Designing a minibinder against a MYND-type domain protein

Near the C-terminal end of the target, a MYND-type domain-containing protein from Venturia, a phenylalanine sits in a loop between a glycine and an arginine. Both helices of a 70-residue minibinder meet at its ring. All the structures and outcomes that follow are model predictions, and none has been tested by experiment.

Target sequence: MAPIRTFDLVLPQGEQGTRALTCALGTLGPNAWFLIRISPPLDQDDAREYSSIAALAVADENPAPSANGNPIFALKNYSENKGYLELLESAGLIRHTGRTIPQGFVQLEMVEVAVPKEELIKICGGCGAWEEVEQPRFSRCKRCKSKNYCSQNCQKDDWKDHKGLCKEGMTEAEVSAAQQARERIVAQSALKDMGFRTIGSNR

Starting binder: SLEEEIERFRRAWRDFMERFARFLGYPRRIKERGADDDDTIERLLKTLAIFVQEFRELRLMEKNILRKAQ

The predicted pose of the binder on its target:
């Protein structure tokens, strides 16, 4: 598996002023994209710290991937993230698509992820730990390849949430469709509890 | 810092809850008006499924923060 792609960025950090930080691009899902700061080691044997320092996405509909299959999300390019569109694009983390969507009184730029999927920093689906740059990459679920785990114990712990979606030999397109179907099933159950009839039981 | 990550999470959670509460009024009004045709129900399903996905993302963010706080 490819190593995690890191970027040396010069970022405004509030009262601390502008700082030079080493970051990776990470995601928790279609609506949750983050810059993950990777500290230098404190000494030769110390572990690095991994912390989210910026939430990049505004929640919206899950847009289709780009023509190249890269994820697209609505970039928060205001407030604490002012200037991030230009900064992140010039550093190679994202590409603007030229499309915007309205969100209240602002226009949100839709951006394409420019970092290959295998080079993103992954989160453990069981315990929530980020991958580390000097450690082996997390294991993926062998059946569906959509979840990453730091250990077999974490994979076992997550299995009760995951097993209903996971079938042997799934393509990535099938995994994506199964995840969307799971969310839709939960949504259908909620609407049924509100008194709505069910449409399309196989959707 | 961890304090900043916690505050970012609390803000994200609050924003999610405000949007979800606002959304929940909409299906109720559709049902009361009898405007629940298949296209309308499909749009409600799509929107609600996005809220479900966001909730799952928030729960994972919470796990990350809690493990650091230990």
């Amino acid at each position: 598996m490819a190593p995690i792609r890191t970027f040396d960025l010069v970022l405004p950090q509030g009262e601390q002023g502008t700082r030079a930080l080493t970051c990776a691009l990470g995601t928790l899902g279609p609506n949750a994209w983050f810059l993950i700061r990777i500290s230098p080691p404190l000494d030769q044997d110390d572990a690095r710290e991994y912390s989210s320092i910026a939430a990049l996405a505004v929640a919206d509909e899950n847009p289709a991937p780009s023509a190249n299959g890269n994820p697209i999300f609505a970039l928060k390019n205001y407030s604490e993230n002012k200037g991030y569109l230009e900064l992140l694009e010039s550093a190679g983390l994202i590409r603007h698509t030229g499309r915007t969507i309205p969100q209240g009184f602002v226009q949100l730029e839709m951006v394409e992820v420019a970092v290959p999927k295998e080079e993103l920093i992954k989160i453990c689906g069981g315990c929530g730990a980020w991958e580390e740059v000097e450690q082996p990459r997390f294991s993926r679920c062998k059946r569906c390849k959509s979840k990453n785990y730091c250990s077999q114990n974490c994979q076992k712990d997550d299995w009760k949430d995951h097993k209903g979606l996971c079938k042997e030999g799934m393509t990535e397109a099938e995994v994506s469709a199964a995840q969307q179907a799971r969310e839709r099933i939960v949504a259908q159950s909620a609407l049924k509890d509100m008194g709505f009839r069910t449409i399309g039981s196989n959707r | 810092s961890l304090e900043e990550e916690i505050e970012r999470f609390r803000r994200a959670w609050r924003d999610f809850m405000e949007r979800f509460a606002r959304f929940l009024g909409y299906p109720r009004r559709i049902k009361e008006r009898g405007a629940d045709d298949d296209d309308t129900i499909e749009r409600l399903l799509k929107t609600l499924a996005i809220f479900v996905q966001e909730f799952r993302e928030l729960r994972l963010m919470e796990k990350n923060i809690l493990r650091k706080a230990q």

That phenylalanine is target F196. The binder's second helix continues along the target helix carrying E183, A187 and L191, then past target L28, while the start of its first helix lies against target S51 to I53. Each trial alters the parent, meaning the best design so far, and every change is to the binder.

1. What do S1G, D15N and I41S do to the binder's affinity for the target? They are predicted to lower it sharply. Binder S1 and D15 have no steady contacts, but I41, in the second helix, rests against target F196, R197 and I199. The variant cannot be placed with confidence. A small, polar serine probably covers this greasy patch poorly, though the three changes cannot be separated.

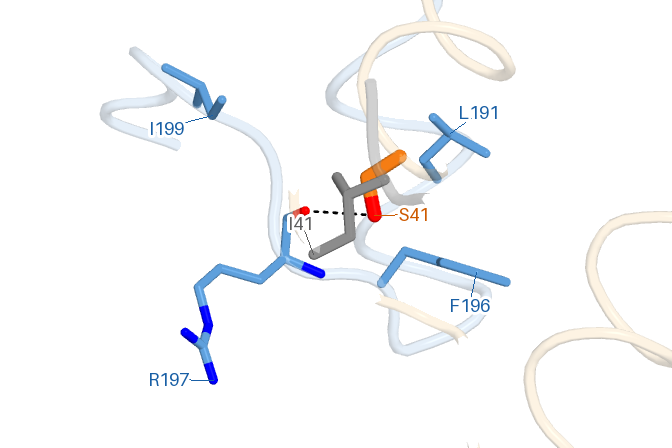
I41S beside target F196, R197 and I199, with the old side chain gray, the new one orange and target residues blue. The close-ups each come from a single predicted structure, whose polar contacts are dashed; the discussion ignores those that don't recur across predictions.

2. Would R56D and K63L compromise the binder's hold? Yes, severely, by prediction. Late in the second helix, R56 forms a salt bridge with target E183, and K63 hydrogen-bonds to the backbone of target G126. No reliable pose emerges, but aspartate would bring a negative charge toward a glutamate, and leucine's side chain cannot donate a hydrogen bond.

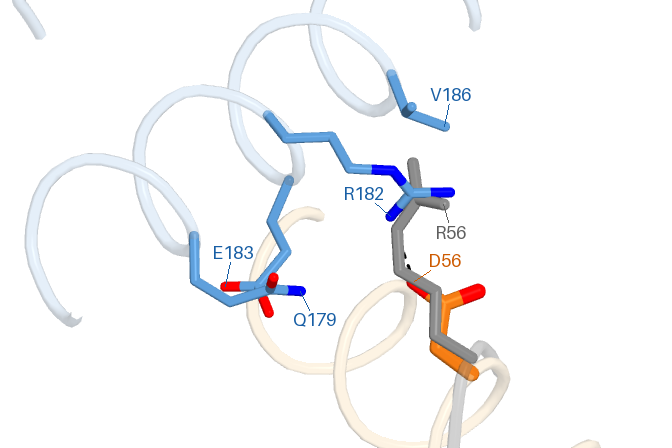
R56D with target R182, E183 and V186.

3. Does a variant with S1G, E5D and I41S bind more tightly than the parent? No, modelled binding is far weaker. Binder E5, early in the first helix, touches target S51 and S52 and hydrogen-bonds to the latter's backbone. Again the placement is uncertain. S1G and I41S recur from trial 1, and I41S is the likelier culprit because it replaces a residue with contacts.

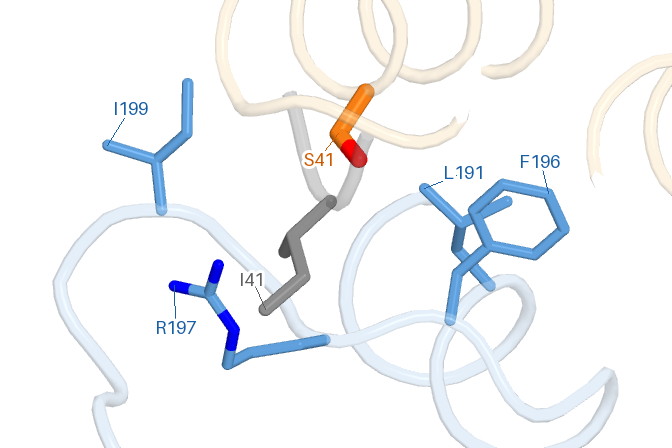
I41S among target L191, F196, R197 and I199.

4. How do L44V, R56F and K63S affect affinity? The prediction is a steep fall. In the second helix, L44 touches target L191 and F196, whereas the shorter valine reaches only L191. Binder F56 loses the salt bridge to target E183, and S63 gives up the bond to target G126 and merely grazes C127. New polar contacts on the first helix apparently cannot compensate.

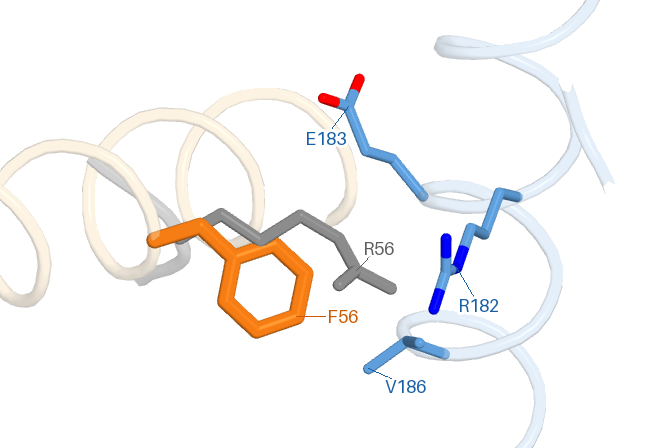
R56F near target R182, E183 and V186.

5. Would I41P and V52T loosen the binder's grip? Yes, they are expected to loosen it greatly, and no dependable pose is found. Proline takes isoleucine away from the patch at target F196 and can strain a helix. Threonine matches valine's shape but adds a hydroxyl where binder V52 lies against target E183 and V186. Either could contribute.

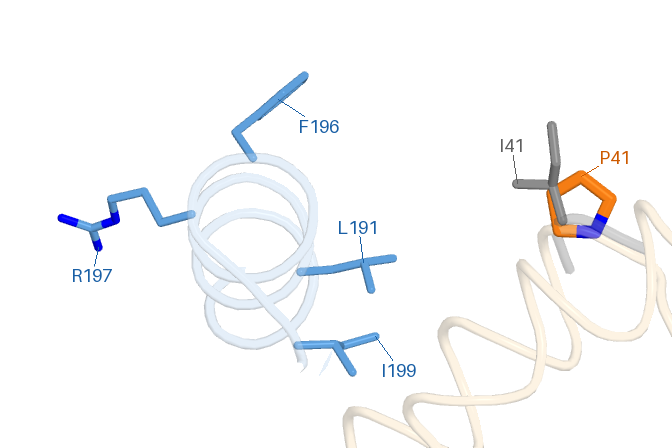
I41P beside target F196, R197 and I199.

6. Is binding tighter with A49L and K68D? No, it is computed to be much weaker. Binder A49, midway along the second helix, sits against target E183, and K68, near the end, hydrogen-bonds to the backbone of target Y50. Leucine may crowd the facing helix, and aspartate cannot donate lysine's bond, but without a trustworthy pose these remain inferences.

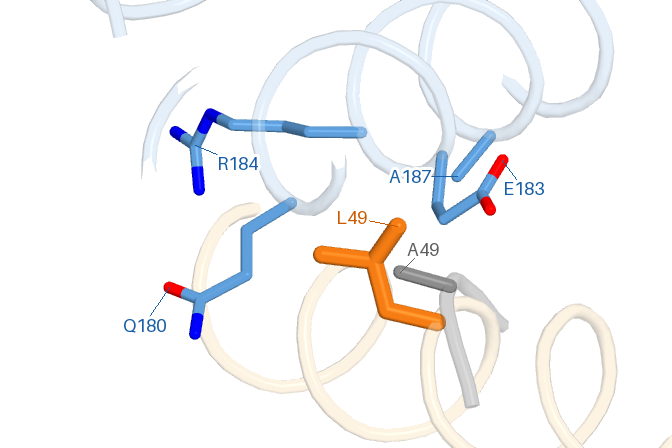
A49L overlaid on the parent's pose, near target E183, R184 and A187.

7. What do P27A, L44A and E57G do to affinity? They lower it, in the model. Binder A27 keeps proline's contact with target F196 but loses M194, and A44 only brushes target L191. Binder E57 lies along target L28, G29, N31 and A32, bonding to the N31 backbone, and glycine retains almost none of this. The pose shifts, plausibly because all three smaller residues leave surface uncovered.

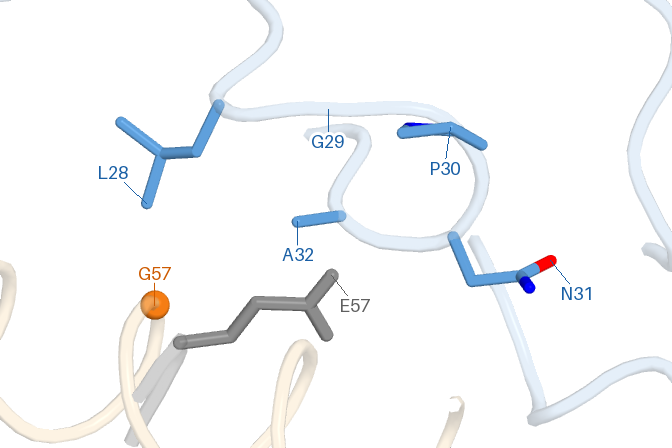
E57G beside target L28, G29, N31 and A32.

8. Would I30L and K31W compromise the hold? Yes, the predicted loss is large. At the end of the first helix, both parent residues touch target F196, and K31 also hydrogen-bonds to the backbone of target G195. The variant has no convincing placement. A reshaped branch and a bulky ring may fit this loop less well than isoleucine and a flexible lysine.

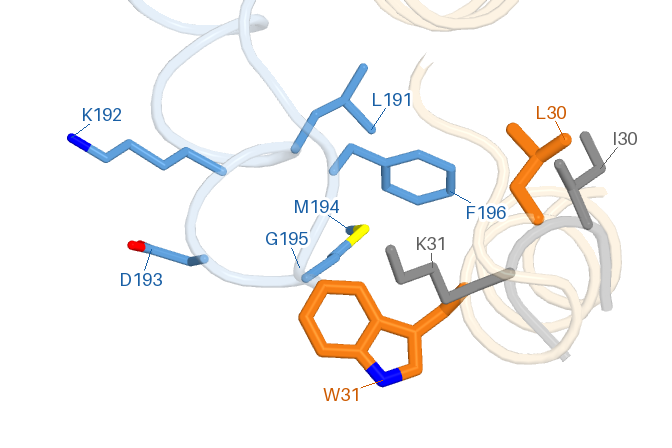
K31W and I30L overlaid on the parent's pose, near target M194, G195 and F196.

9. Does the L44W, L48A and V52A variant bind more tightly than the parent? No, its computed binding is weaker. Binder W44 touches target A187 and L191 but loses F196. Binder A48 scarcely reaches target A187 and leaves L191, while A52 keeps target E183 and loses V186. One large ring apparently cannot replace hydrophobic packing spread over successive helical turns.

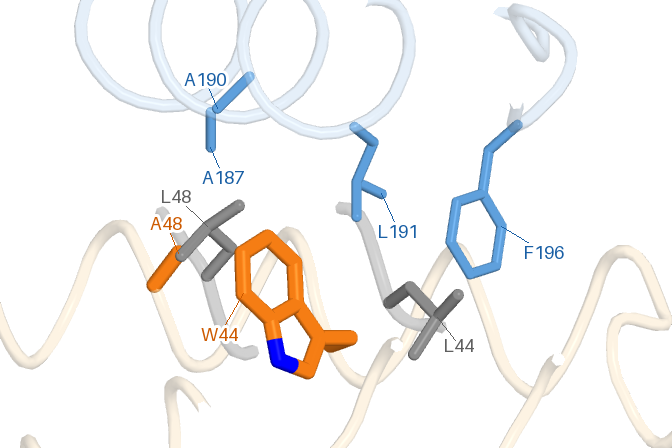
L44W and L48A facing target A187, L191 and F196.

10. What happens to affinity with L45G, A49V and R56I? It is predicted to drop sharply. Binder L45 nestles among target A187, Q188, L191 and I199, contacts that glycine nearly erases, and glycine also tends to destabilize helices. Binder V49 adds a contact with target R184, but I56 loses the salt bridge to target E183. The two losses probably outweigh the gain.

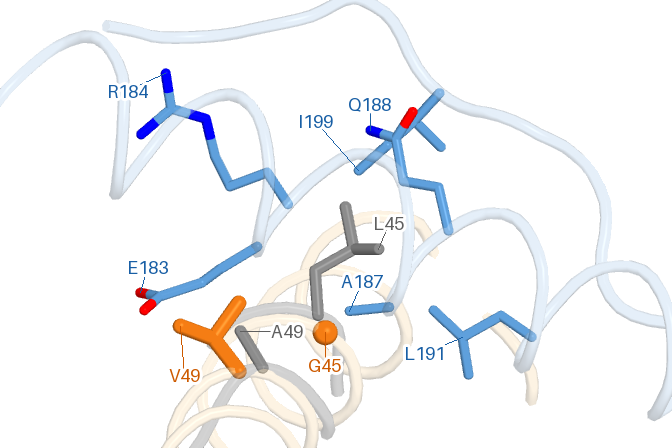
L45G and A49V with target E183, R184, A187, L191 and I199.

11. Would L44A and E57I weaken the binder's grip? Yes, heavily, according to the model, which finds no secure pose. Alanine shortens the side chain facing target L191 and F196, and isoleucine cannot make glutamate's hydrogen bond to target N31. Trial 7 also includes L44A and suffers less, hinting that the branched isoleucine is awkward at position 57.

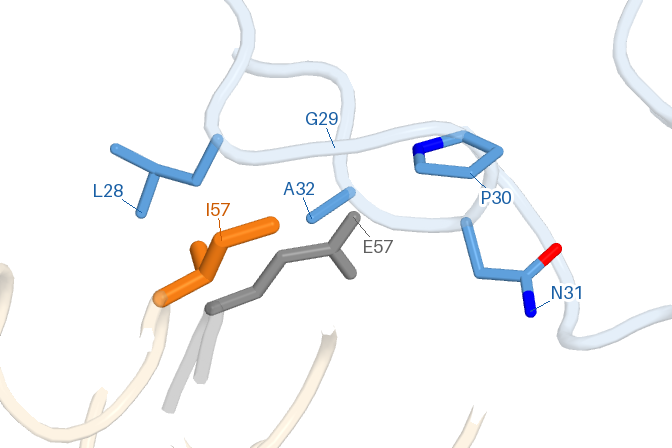
E57I beside target L28, G29, N31 and A32.

12. Do E5D, D15N and Y26W make the binder hold more tightly than the parent? Yes, tighter binding is predicted, and this variant becomes the parent. The pose shifts, and two previously idle first-helix positions engage. Binder N15 touches target F34 and A55 and hydrogen-bonds to the A57 backbone, while W26 meets target E61. Binder D5 loses its contacts with target S51 and S52. Asparagine's neutral amide may suit the partly hydrophobic surface, though credit belongs to the set. E5D and D15N each appear earlier alongside S1G and I41S, which strengthens the suspicion of I41S.

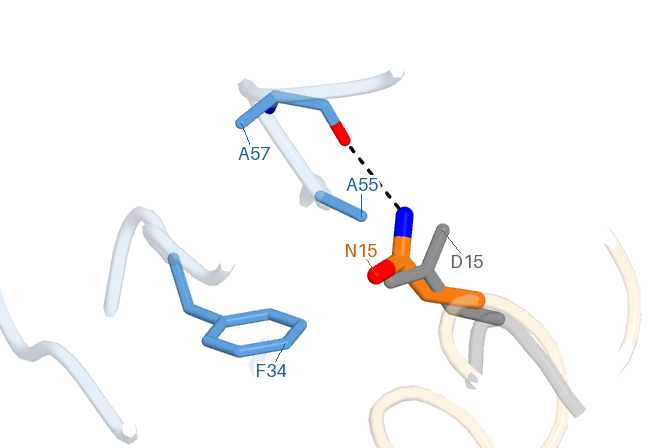
D15N near target F34, A55 and A57, with parent and variant superimposed.

13. What do E7K, D38S and D39R do to affinity? They cut it drastically in the prediction, leaving the pose unresolved. Binder E7 touches target S51 and bonds to the S52 backbone. At the start of the second helix, D38 and D39 form salt bridges with target R197 and R203, respectively. Removing one negative charge and reversing the other probably spoils that attraction.

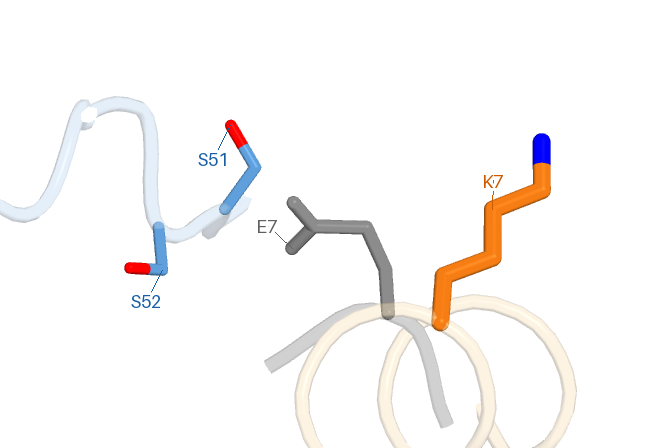
E7K overlaid on the parent's pose, beside target S51 and S52.

14. Would R56K, E57L and L60M compromise the hold? Yes, the expected weakening is large. Yet binder K56 keeps the salt bridge to target E183, L57 adds target F34 to its L28 contact, and M60 touches target I123 and G128 as well as G125. The pose shifts and binder E4 loses target E49 and Y50, but the local contacts do not explain so large a decline.

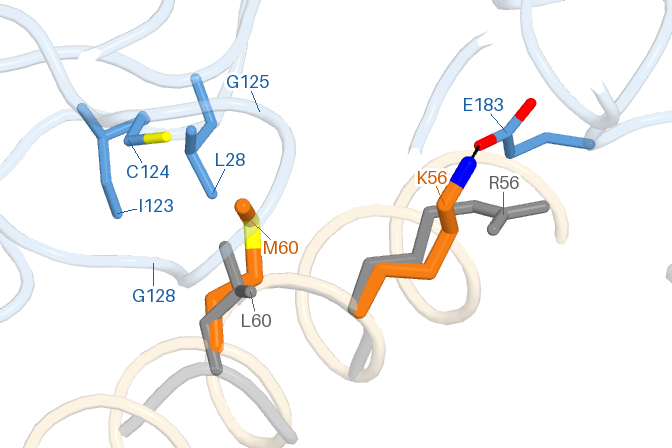
L60M and R56K near target I123, G125, G128 and E183, with parent and variant superimposed.

15. Does the R8L, R11L and I50H variant bind more tightly than the parent? Yes, by prediction, and all three changes are carried forward. In the first helix, the two arginines give up hydrogen bonds to the backbones of target Y50 and S52. In the shifted pose, binder L8 rests on target S52, I53 and A54, while L11 has no steady partner. Binder H50 trades packing on target P30, N31 and N62 for hydrogen bonds to the D60 and E61 backbones. Leucine may suit the nonpolar strand, and histidine the polar loop.

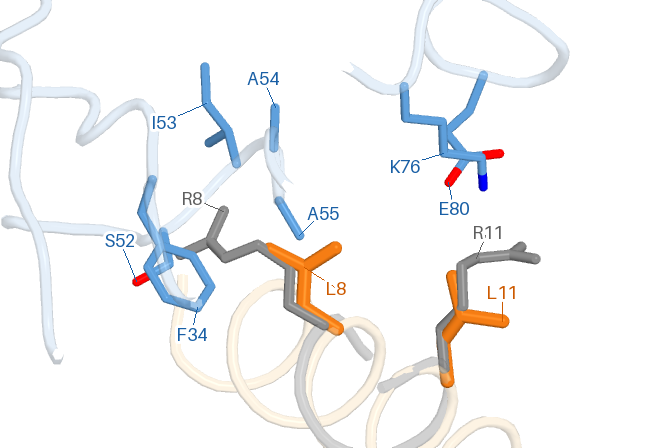
R8L and R11L near target S52, I53 and A54, with parent and variant superimposed.

16. How do E3R and Q53H affect affinity? They are predicted to raise it, and both are kept. Binder E3 has no steady contact, whereas the longer arginine bonds to the backbone of target Q44 and lies against Y50. Binder H53 hydrogen-bonds to target E183, replacing glutamine's bond to N62 and losing its contact with P30. The pose shifts again, bringing binder L8 onto target I36 and W130, and L11 onto A54. This added hydrophobic packing may be part of the benefit.

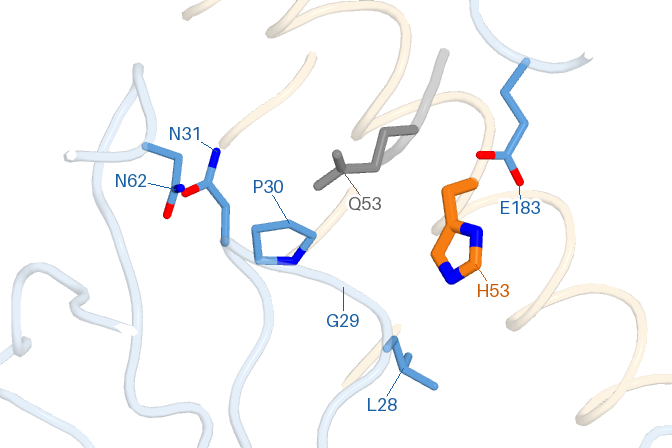
Q53H with target P30, N62 and E183.

17. Would I41T and E57I loosen the binder's grip? Yes, the modelled hold is far weaker. Binder T41 keeps target F196 and I199 but loses R197, and I57 moves from target L28 to F34. Binder N15 and R19 also lose their bonds to the target backbone. Both changes echo earlier setbacks at these positions, so neither can take the blame alone.

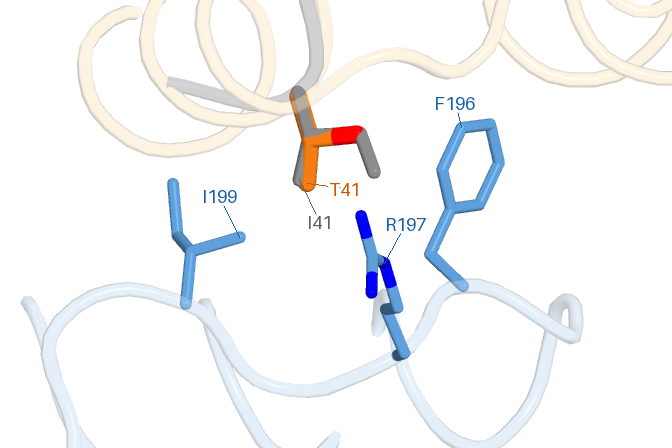
I41T beside target F196, R197 and I199, with parent and variant superimposed.

The best design comes from trial 16 and carries E3R, E5D, R8L, R11L, D15N, Y26W, I50H and Q53H. Its interface is modelled with confidence, and its predicted binding is far better than that of the starting binder.

Final binder: SLREDIELFRLAWRNFMERFARFLGWPRRIKERGADDDDTIERLLKTLAHFVHEFRELRLMEKNILRKAQ

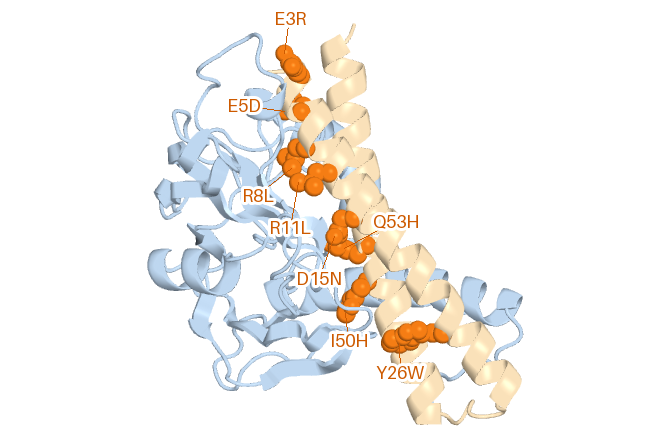
The final complex, with the target pale blue, the binder pale orange and side chains that differ from the start as orange spheres.

So what does this target want? Every trial combines changes, so advice on single positions is inferred. The predictions favor a hydrophobic core, with binder P27, I30, I41 and L44 around target F196, and L45, L48 and V52 along the helix bearing target V186, A187 and L191. Charges should complement their surroundings: binder D38 faces target R197 and R203, E42 faces target R184, and R56 and the hydrogen-bonding H53 face target E183.

On the first helix, the favored designs place leucines at 8 and 11 against target I36, W130 and I53 to A55. They also offer hydrogen bonds to the target backbone from binder R3 and N15, and from K63 on the second helix.

The predictions argue against small or polar replacements and proline at 41, against shrinking 44, 45, 48 or 52, and against adding bulk at 31 or 49. They also discourage removing the acids at 38 and 39, or replacing R56 or E57, even when the new side chain appears to make more contacts.